Researcher: The target is a SpoIIAA-like protein from Catalimonadaceae.

Target sequence: MKTIEQKVANLLTTNAQVIHDLALDCLSVTLNGFIPLKQLEAVCQHEFAMIQALGLKKCLVDLRGVKVYAPGSQDLIKDVWFPRVKEEGVQYIAFVVPEDVFGQASMNKAHAKSQQAGALQVEHFRTVADAKAWLLQMAVR

Starting minibinder: SKKLSPKEKEELKKHFIKRAKELFEAAENYIKENGITSEEEKKEVYEDFILMLKELYKLYKEML

In silico complex, binder last:
């Protein structure tokens, strides 16, 4: 079992950075490169732990470096990640998506807006700057 | 669905090939950066690469 300090610590690996952005008071996630399903599962568990421990209501998720989700990742995002971050109280999610048509198609399958319910708002952006600007304007409830 | 012109199909094919090569390079970098030296662990990475390549090809087919 990880200690409380380990659960709230930033995760900094080659393919994933999960950071508490103090200026935005958000979970800031960057994924890049080759991400097998099992590694994505572990990254998600770290995200859940940080969100819960810190009471975070906002997520910024930068996916510009992701080539394609591994098989099973879309189901993980739809069936585990979205329900869990909603349960933990996240209200706003800003995705920064690649301009690549294959990357966009992969992420559209995983991020379907029909999974947005109640107070949860999800938006897609081309740049981190636009995503941050949007998150700064969002009132937490 | 919209039908692509022959030129558009050729450009999509070139783009798919480029992304497939980049995915393979990413798998190679993953092995290197994670210090993977055992042949069994390398095999697992290449198996994951094949699964991801199949997903990329599925997306490519859906766009034709």

All structures and binding effects here are model predictions, and experiments might show something different.

What does L23I/L59I do in the first step?

Modeller: The predicted effect is strongly positive, making this the running best. In the binder's first helix, Leu23 lay against target Lys67 and Val68, whereas Ile23 meets Phe34. In the second helix, Ile59 keeps target Ala105 but trades Ser106 and Lys109 for Phe102. Both branched side chains now reach aromatic rings, which plausibly improves hydrophobic packing, though their contributions can't be separated.

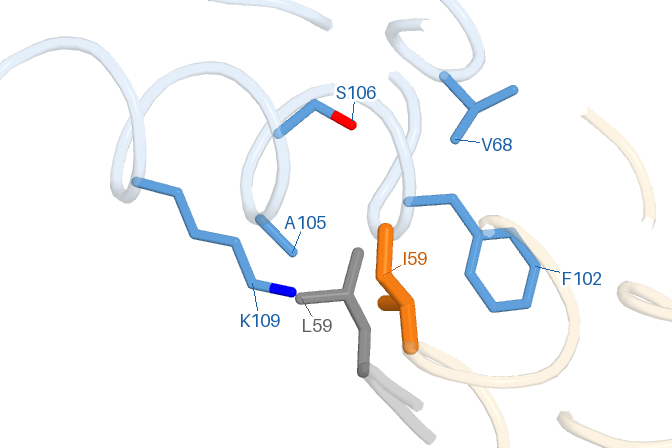
L59I near target Phe102, Ala105, Ser106 and Lys109, with the old side chain gray, the new one orange and target residues blue. The close-ups each come from a single predicted structure, whose polar contacts are dashed; the discussion ignores those that don't recur across predictions.

Researcher: What about I59E/M63L, toward the end of the second helix?

Modeller: That variant is far less likely to bind, by the model, which can't place it confidently. Ile59 and Met63 both touched target Phe102, with Met63 also reaching Val101. A charged glutamate probably suits this nonpolar patch poorly, but the shorter Leu63 may contribute too.

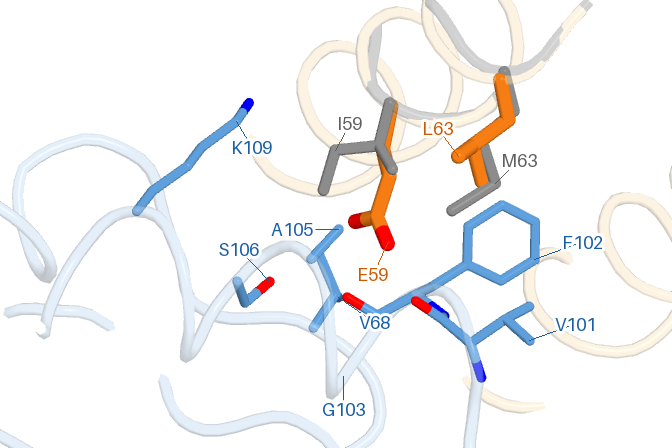
I59E/M63L laid onto the earlier design's pose, near target Val101, Phe102 and Ala105.

Researcher: And E22R/F49M, one in each helix?

Modeller: It comes out far behind in the prediction. Glu22 touched target Phe34 and formed a salt bridge with Lys67, while Arg22 finds no lasting partner. Position 49 swaps a ring against target Pro36 for a flexible chain against Phe34. Losing either the charge pair or the ring could be costly.

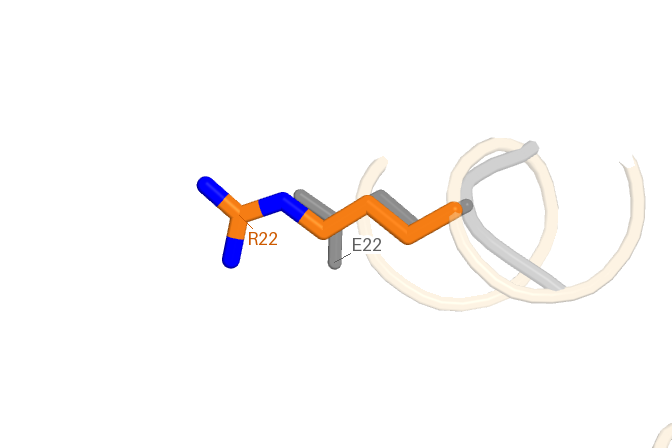
E22R with the old binder laid onto the new pose and no target residue close enough to draw.

Researcher: How does F49Y fare alone?

Modeller: It is a better predicted binder and becomes the running best. Tyr49 rests against target Pro36 just as Phe49 did, a common pairing of aromatic and proline rings. The added hydroxyl is the only difference, and the contacts don't explain its benefit.

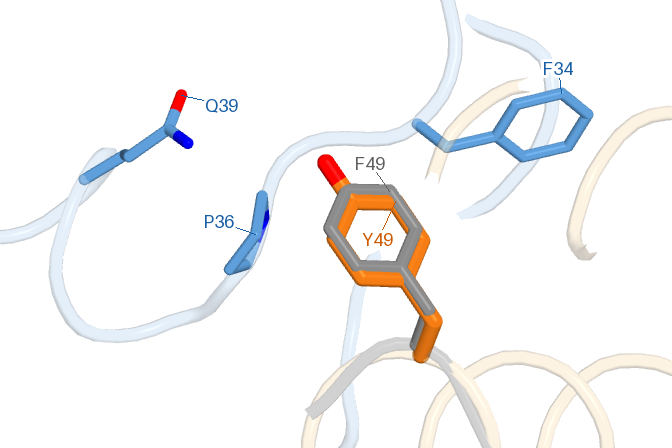
F49Y beside target Phe34, Pro36 and Gln39.

Researcher: Then Y49S, at the same position?

Modeller: The predicted effect is strongly negative. Ser49 loses target Pro36 and only grazes Phe34 and Val68. The binder shifts, and its His15 loses target Asp100 and Phe102. Serine still has a hydroxyl, so that group apparently isn't enough without the ring.

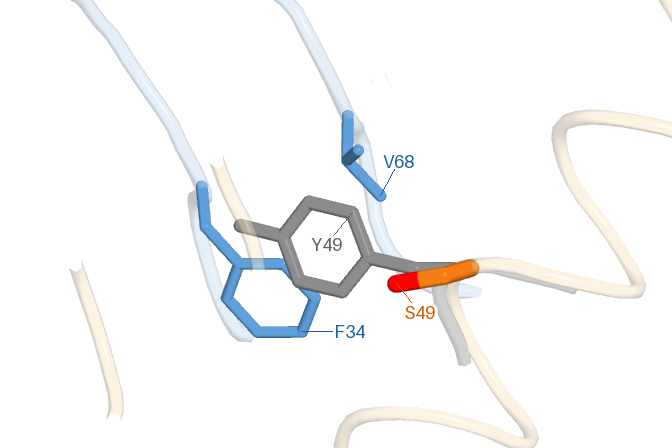
Y49S near target Phe34 and Val68, with the old binder laid onto the new pose.

Researcher: What happens with Y49F/Y60R in the second helix?

Modeller: This is a much poorer predicted binder. Phe49 touches target Pro36 and adds Phe34. Arg60 still meets target Phe102, as Tyr60 did, but binder Met63 loses that ring. The drop exceeds the earlier gain from Tyr49, suggesting that a charge in place of the aromatic at 60 also hurts.

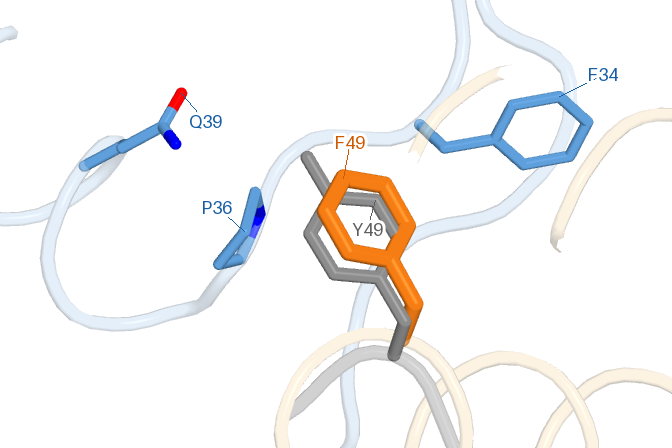
Y49F beside target Phe34, Pro36 and Gln39.

Researcher: Next is I23L/E62M.

Modeller: In the prediction it falls far behind. Leu23 leaves target Phe34 for Val68. Near the binder's C-terminus, Met62 can't make Glu62's salt bridge to target Lys109 and gains no stable contact instead. Binder Tyr49 also loses target Pro36. Either substitution could account for the decline.

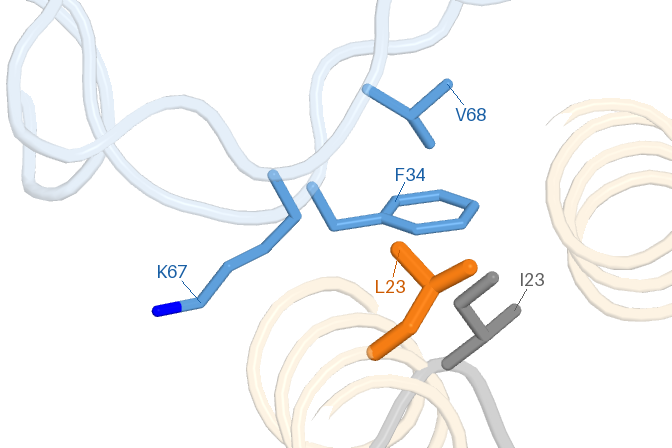
I23L among target Phe34, Lys67 and Val68.

Researcher: And I23F/E62R at those same positions?

Modeller: By the model, it is less likely to bind. Phe23, though larger than isoleucine, only brushes target Phe34. Arg62 replaces the salt bridge with a positive charge near target Lys109. Both look unfavorable, but the contacts don't explain why this loss is milder than the previous one.

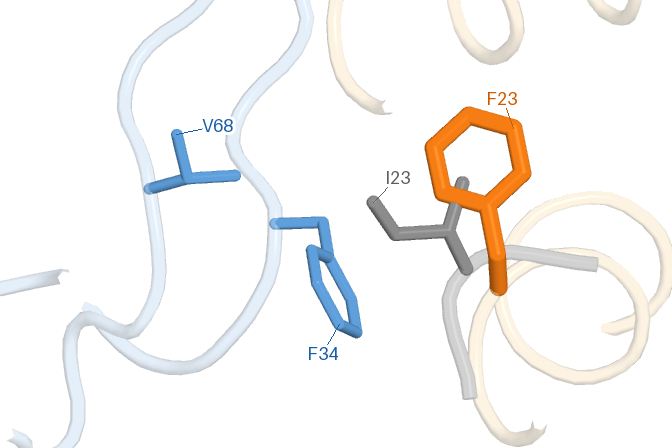
I23F near target Phe34 and Val68.

Researcher: What does R19Y/E22Y do in the first helix?

Modeller: It has a large negative predicted effect. Arg19 formed a salt bridge with target Asp100 and touched Phe102 and the like-charged Lys67. Tyr19 keeps those neighbors, adds Phe34 and hydrogen-bonds to Lys67 and Asp100. Tyr22 stays against target Phe34, like Glu22. However, binder Phe16 loses target Phe102, and binder Leu56 loses Val68. The bulky rings may gain local contacts at the expense of packing elsewhere.

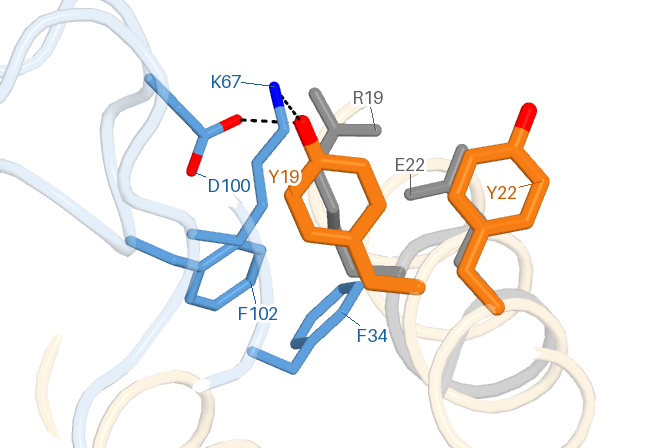
R19Y/E22Y among target Phe34, Lys67, Asp100 and Phe102.

Researcher: Staying in that helix, F16A/E22R?

Modeller: The variant is a far poorer predicted binder, with no reliable placement on the target. Alanine removes the ring that met target Phe102, and arginine puts a positive charge where Glu22 touched Phe34, near Lys67. Both are plausible liabilities, though the uncertain structure can't distinguish them.

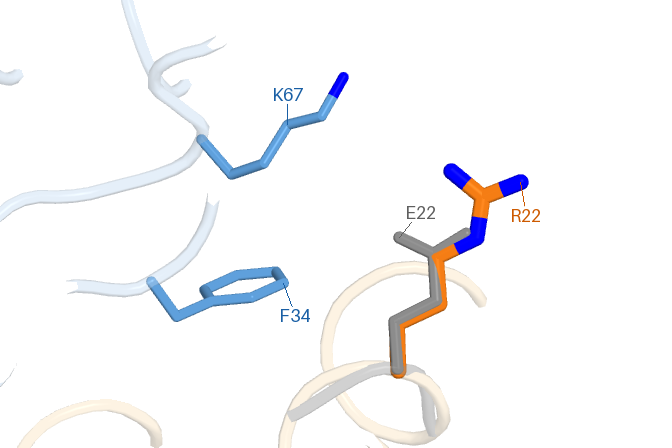
E22R near target Phe34 and Lys67.

Researcher: What about D48E in the second helix?

Modeller: The predicted effect is about neutral, so the running best stays. Asp48 had no persistent target contact, while the longer Glu48 reaches target Pro36. The charge is unchanged, and this extra touch seems to add little.

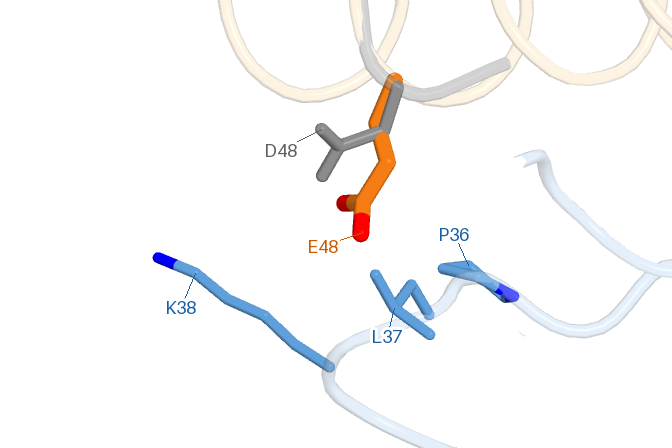
D48E near target Pro36, Leu37 and Lys38.

Researcher: How about R19V/M52F?

Modeller: That pair comes out ahead in the prediction and becomes the running best. Val19 gives up the salt bridge to target Asp100, but removes a like charge near Lys67 and touches both Phe34 and Phe102. In the second helix, Phe52 keeps methionine's contacts with target Phe34, Ile35, Pro36 and Ala70, and adds Val68 and Tyr69. Better nonpolar packing may explain the gain, from either substitution or both, even though binder Tyr49 loses Pro36.

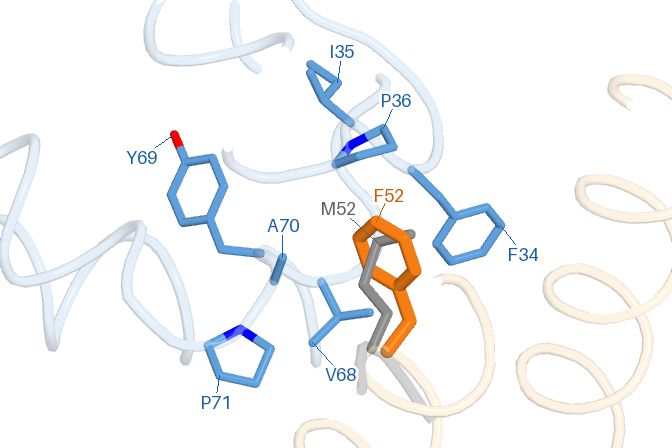
M52F among target Phe34, Ile35, Pro36, Val68, Tyr69 and Ala70.

Researcher: What follows from H15F/F16L in the first helix?

Modeller: The model makes it much less likely to bind. Phe15 touches target Lys67, Asp100 and Phe102, but can't form histidine's hydrogen bond to Asp100. Leu16 loses the contact Phe16 had with target Phe102, and binder Val19 loses that ring too. An aromatic at 15 apparently can't make up for these losses.

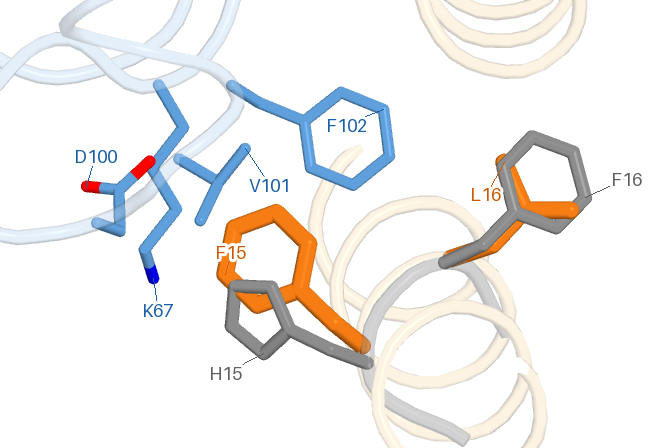
H15F/F16L near target Lys67, Asp100, Val101 and Phe102.

Researcher: And K58R/Y60W in the second?

Modeller: It comes out roughly level in the prediction and isn't kept. Lys58 sat near the like-charged target Lys109, whereas Arg58 has no consistent partner. Trp60 meets target Phe102 as tyrosine did, although binder Val19 loses it. Position 60 seems to tolerate a larger aromatic.

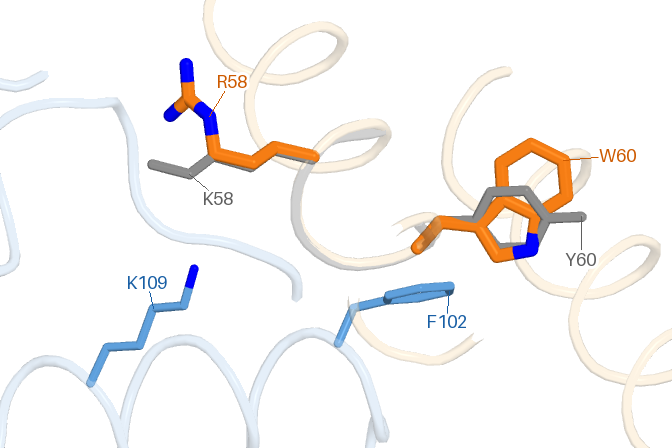
K58R/Y60W near target Phe102 and Lys109.

Researcher: What does F52W/I59V give?

Modeller: A poorer predicted binder. Trp52 retains most of phenylalanine's contacts but loses target Tyr69, while the smaller Val59 still touches Phe102. Binder Glu55 also loses its hydrogen bond to target Gln74. Tryptophan may be too bulky here, or valine too small.

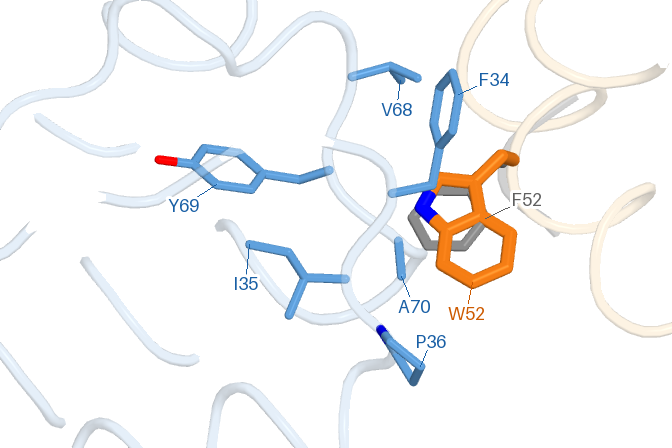
F52W among target Phe34, Ile35, Pro36, Val68, Tyr69 and Ala70.

Researcher: And I50G/F52M, also in the second helix?

Modeller: The predicted effect is close to nil, and the running best stands. Neither isoleucine nor glycine at 50 holds a target contact. Met52 gives up target Val68 and Tyr69, while binder Tyr49 picks up Phe34 and Pro36, perhaps compensating. Methionine seems adequate here, hinting that Val19 mattered in the earlier gain, although Gly50 clouds the comparison.

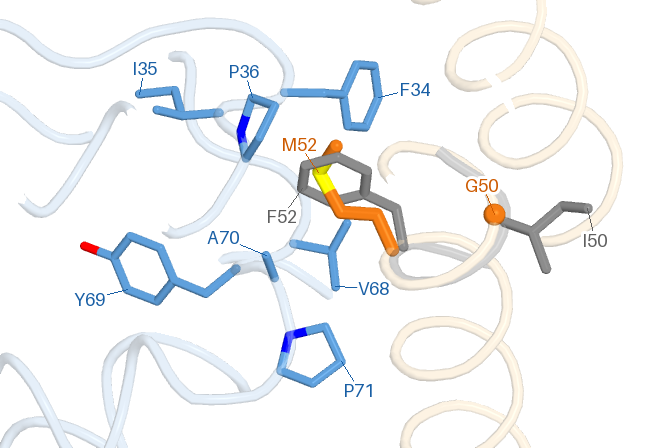
I50G/F52M near target Phe34, Pro36, Val68 and Tyr69.

Researcher: What about F52A?

Modeller: It comes out behind in the prediction. Ala52 keeps only target Phe34, losing Ile35, Pro36, Val68, Tyr69 and Ala70. Binder Asp48 and Tyr49 now reach Pro36, apparently without making up the difference. As a single substitution, this supports the value of hydrophobic bulk between these target loops.

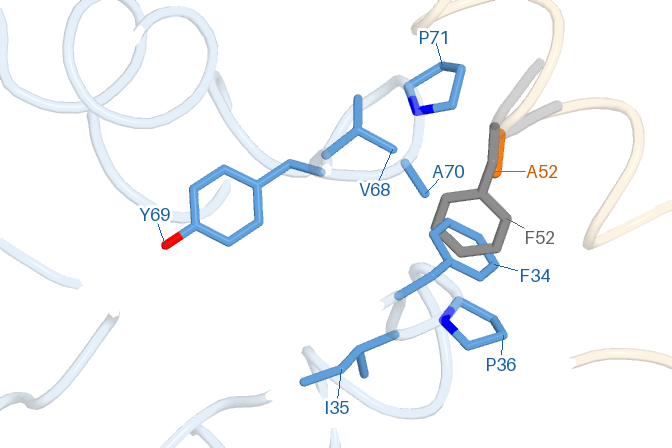
F52A among target Phe34, Ile35, Pro36, Val68, Tyr69 and Ala70.

Researcher: Which design is best overall?

Modeller: The one carrying R19V/L23I/F49Y/M52F/L59I. It is a far better predicted binder than the start, with a confidently modelled interface.

Final sequence: SKKLSPKEKEELKKHFIKVAKEIFEAAENYIKENGITSEEEKKEVYEDYILFLKELYKIYKEML

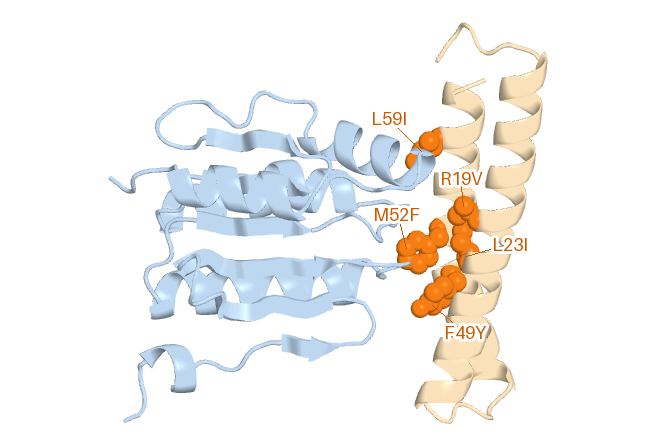
The whole final complex, with the target pale blue, the binder pale orange and side chains that differ from the start as orange spheres.

Researcher: What does this target want from a binder?

Modeller: The predictions favor hydrophobic cover for target Phe34 and Phe102. Around Phe34, that means binder Ile23 and a substantial side chain at 52, phenylalanine or methionine, reaching Pro36 and Ala70. Tyrosine is favored at 49, although it has no steady target contact in the final design. Around Phe102, the favored arrangement is binder Phe16, Ile59, Met63 and an aromatic at 60, supported by Leu12 and Leu56, with compact Val19 spanning both target rings.

The favored polar pairs, binder first, are His15 with Asp100, Glu22 with Lys67, Glu55 with Gln74 and Glu62 with Lys109. The predictions argue against shrinking 16, 49 or 52, placing charges at 59 or 60, using arginine at 22 or 62, and putting tyrosines at both 19 and 22. Only the preferences at 49 and against alanine at 52 rest on single substitutions, so the others are less certain.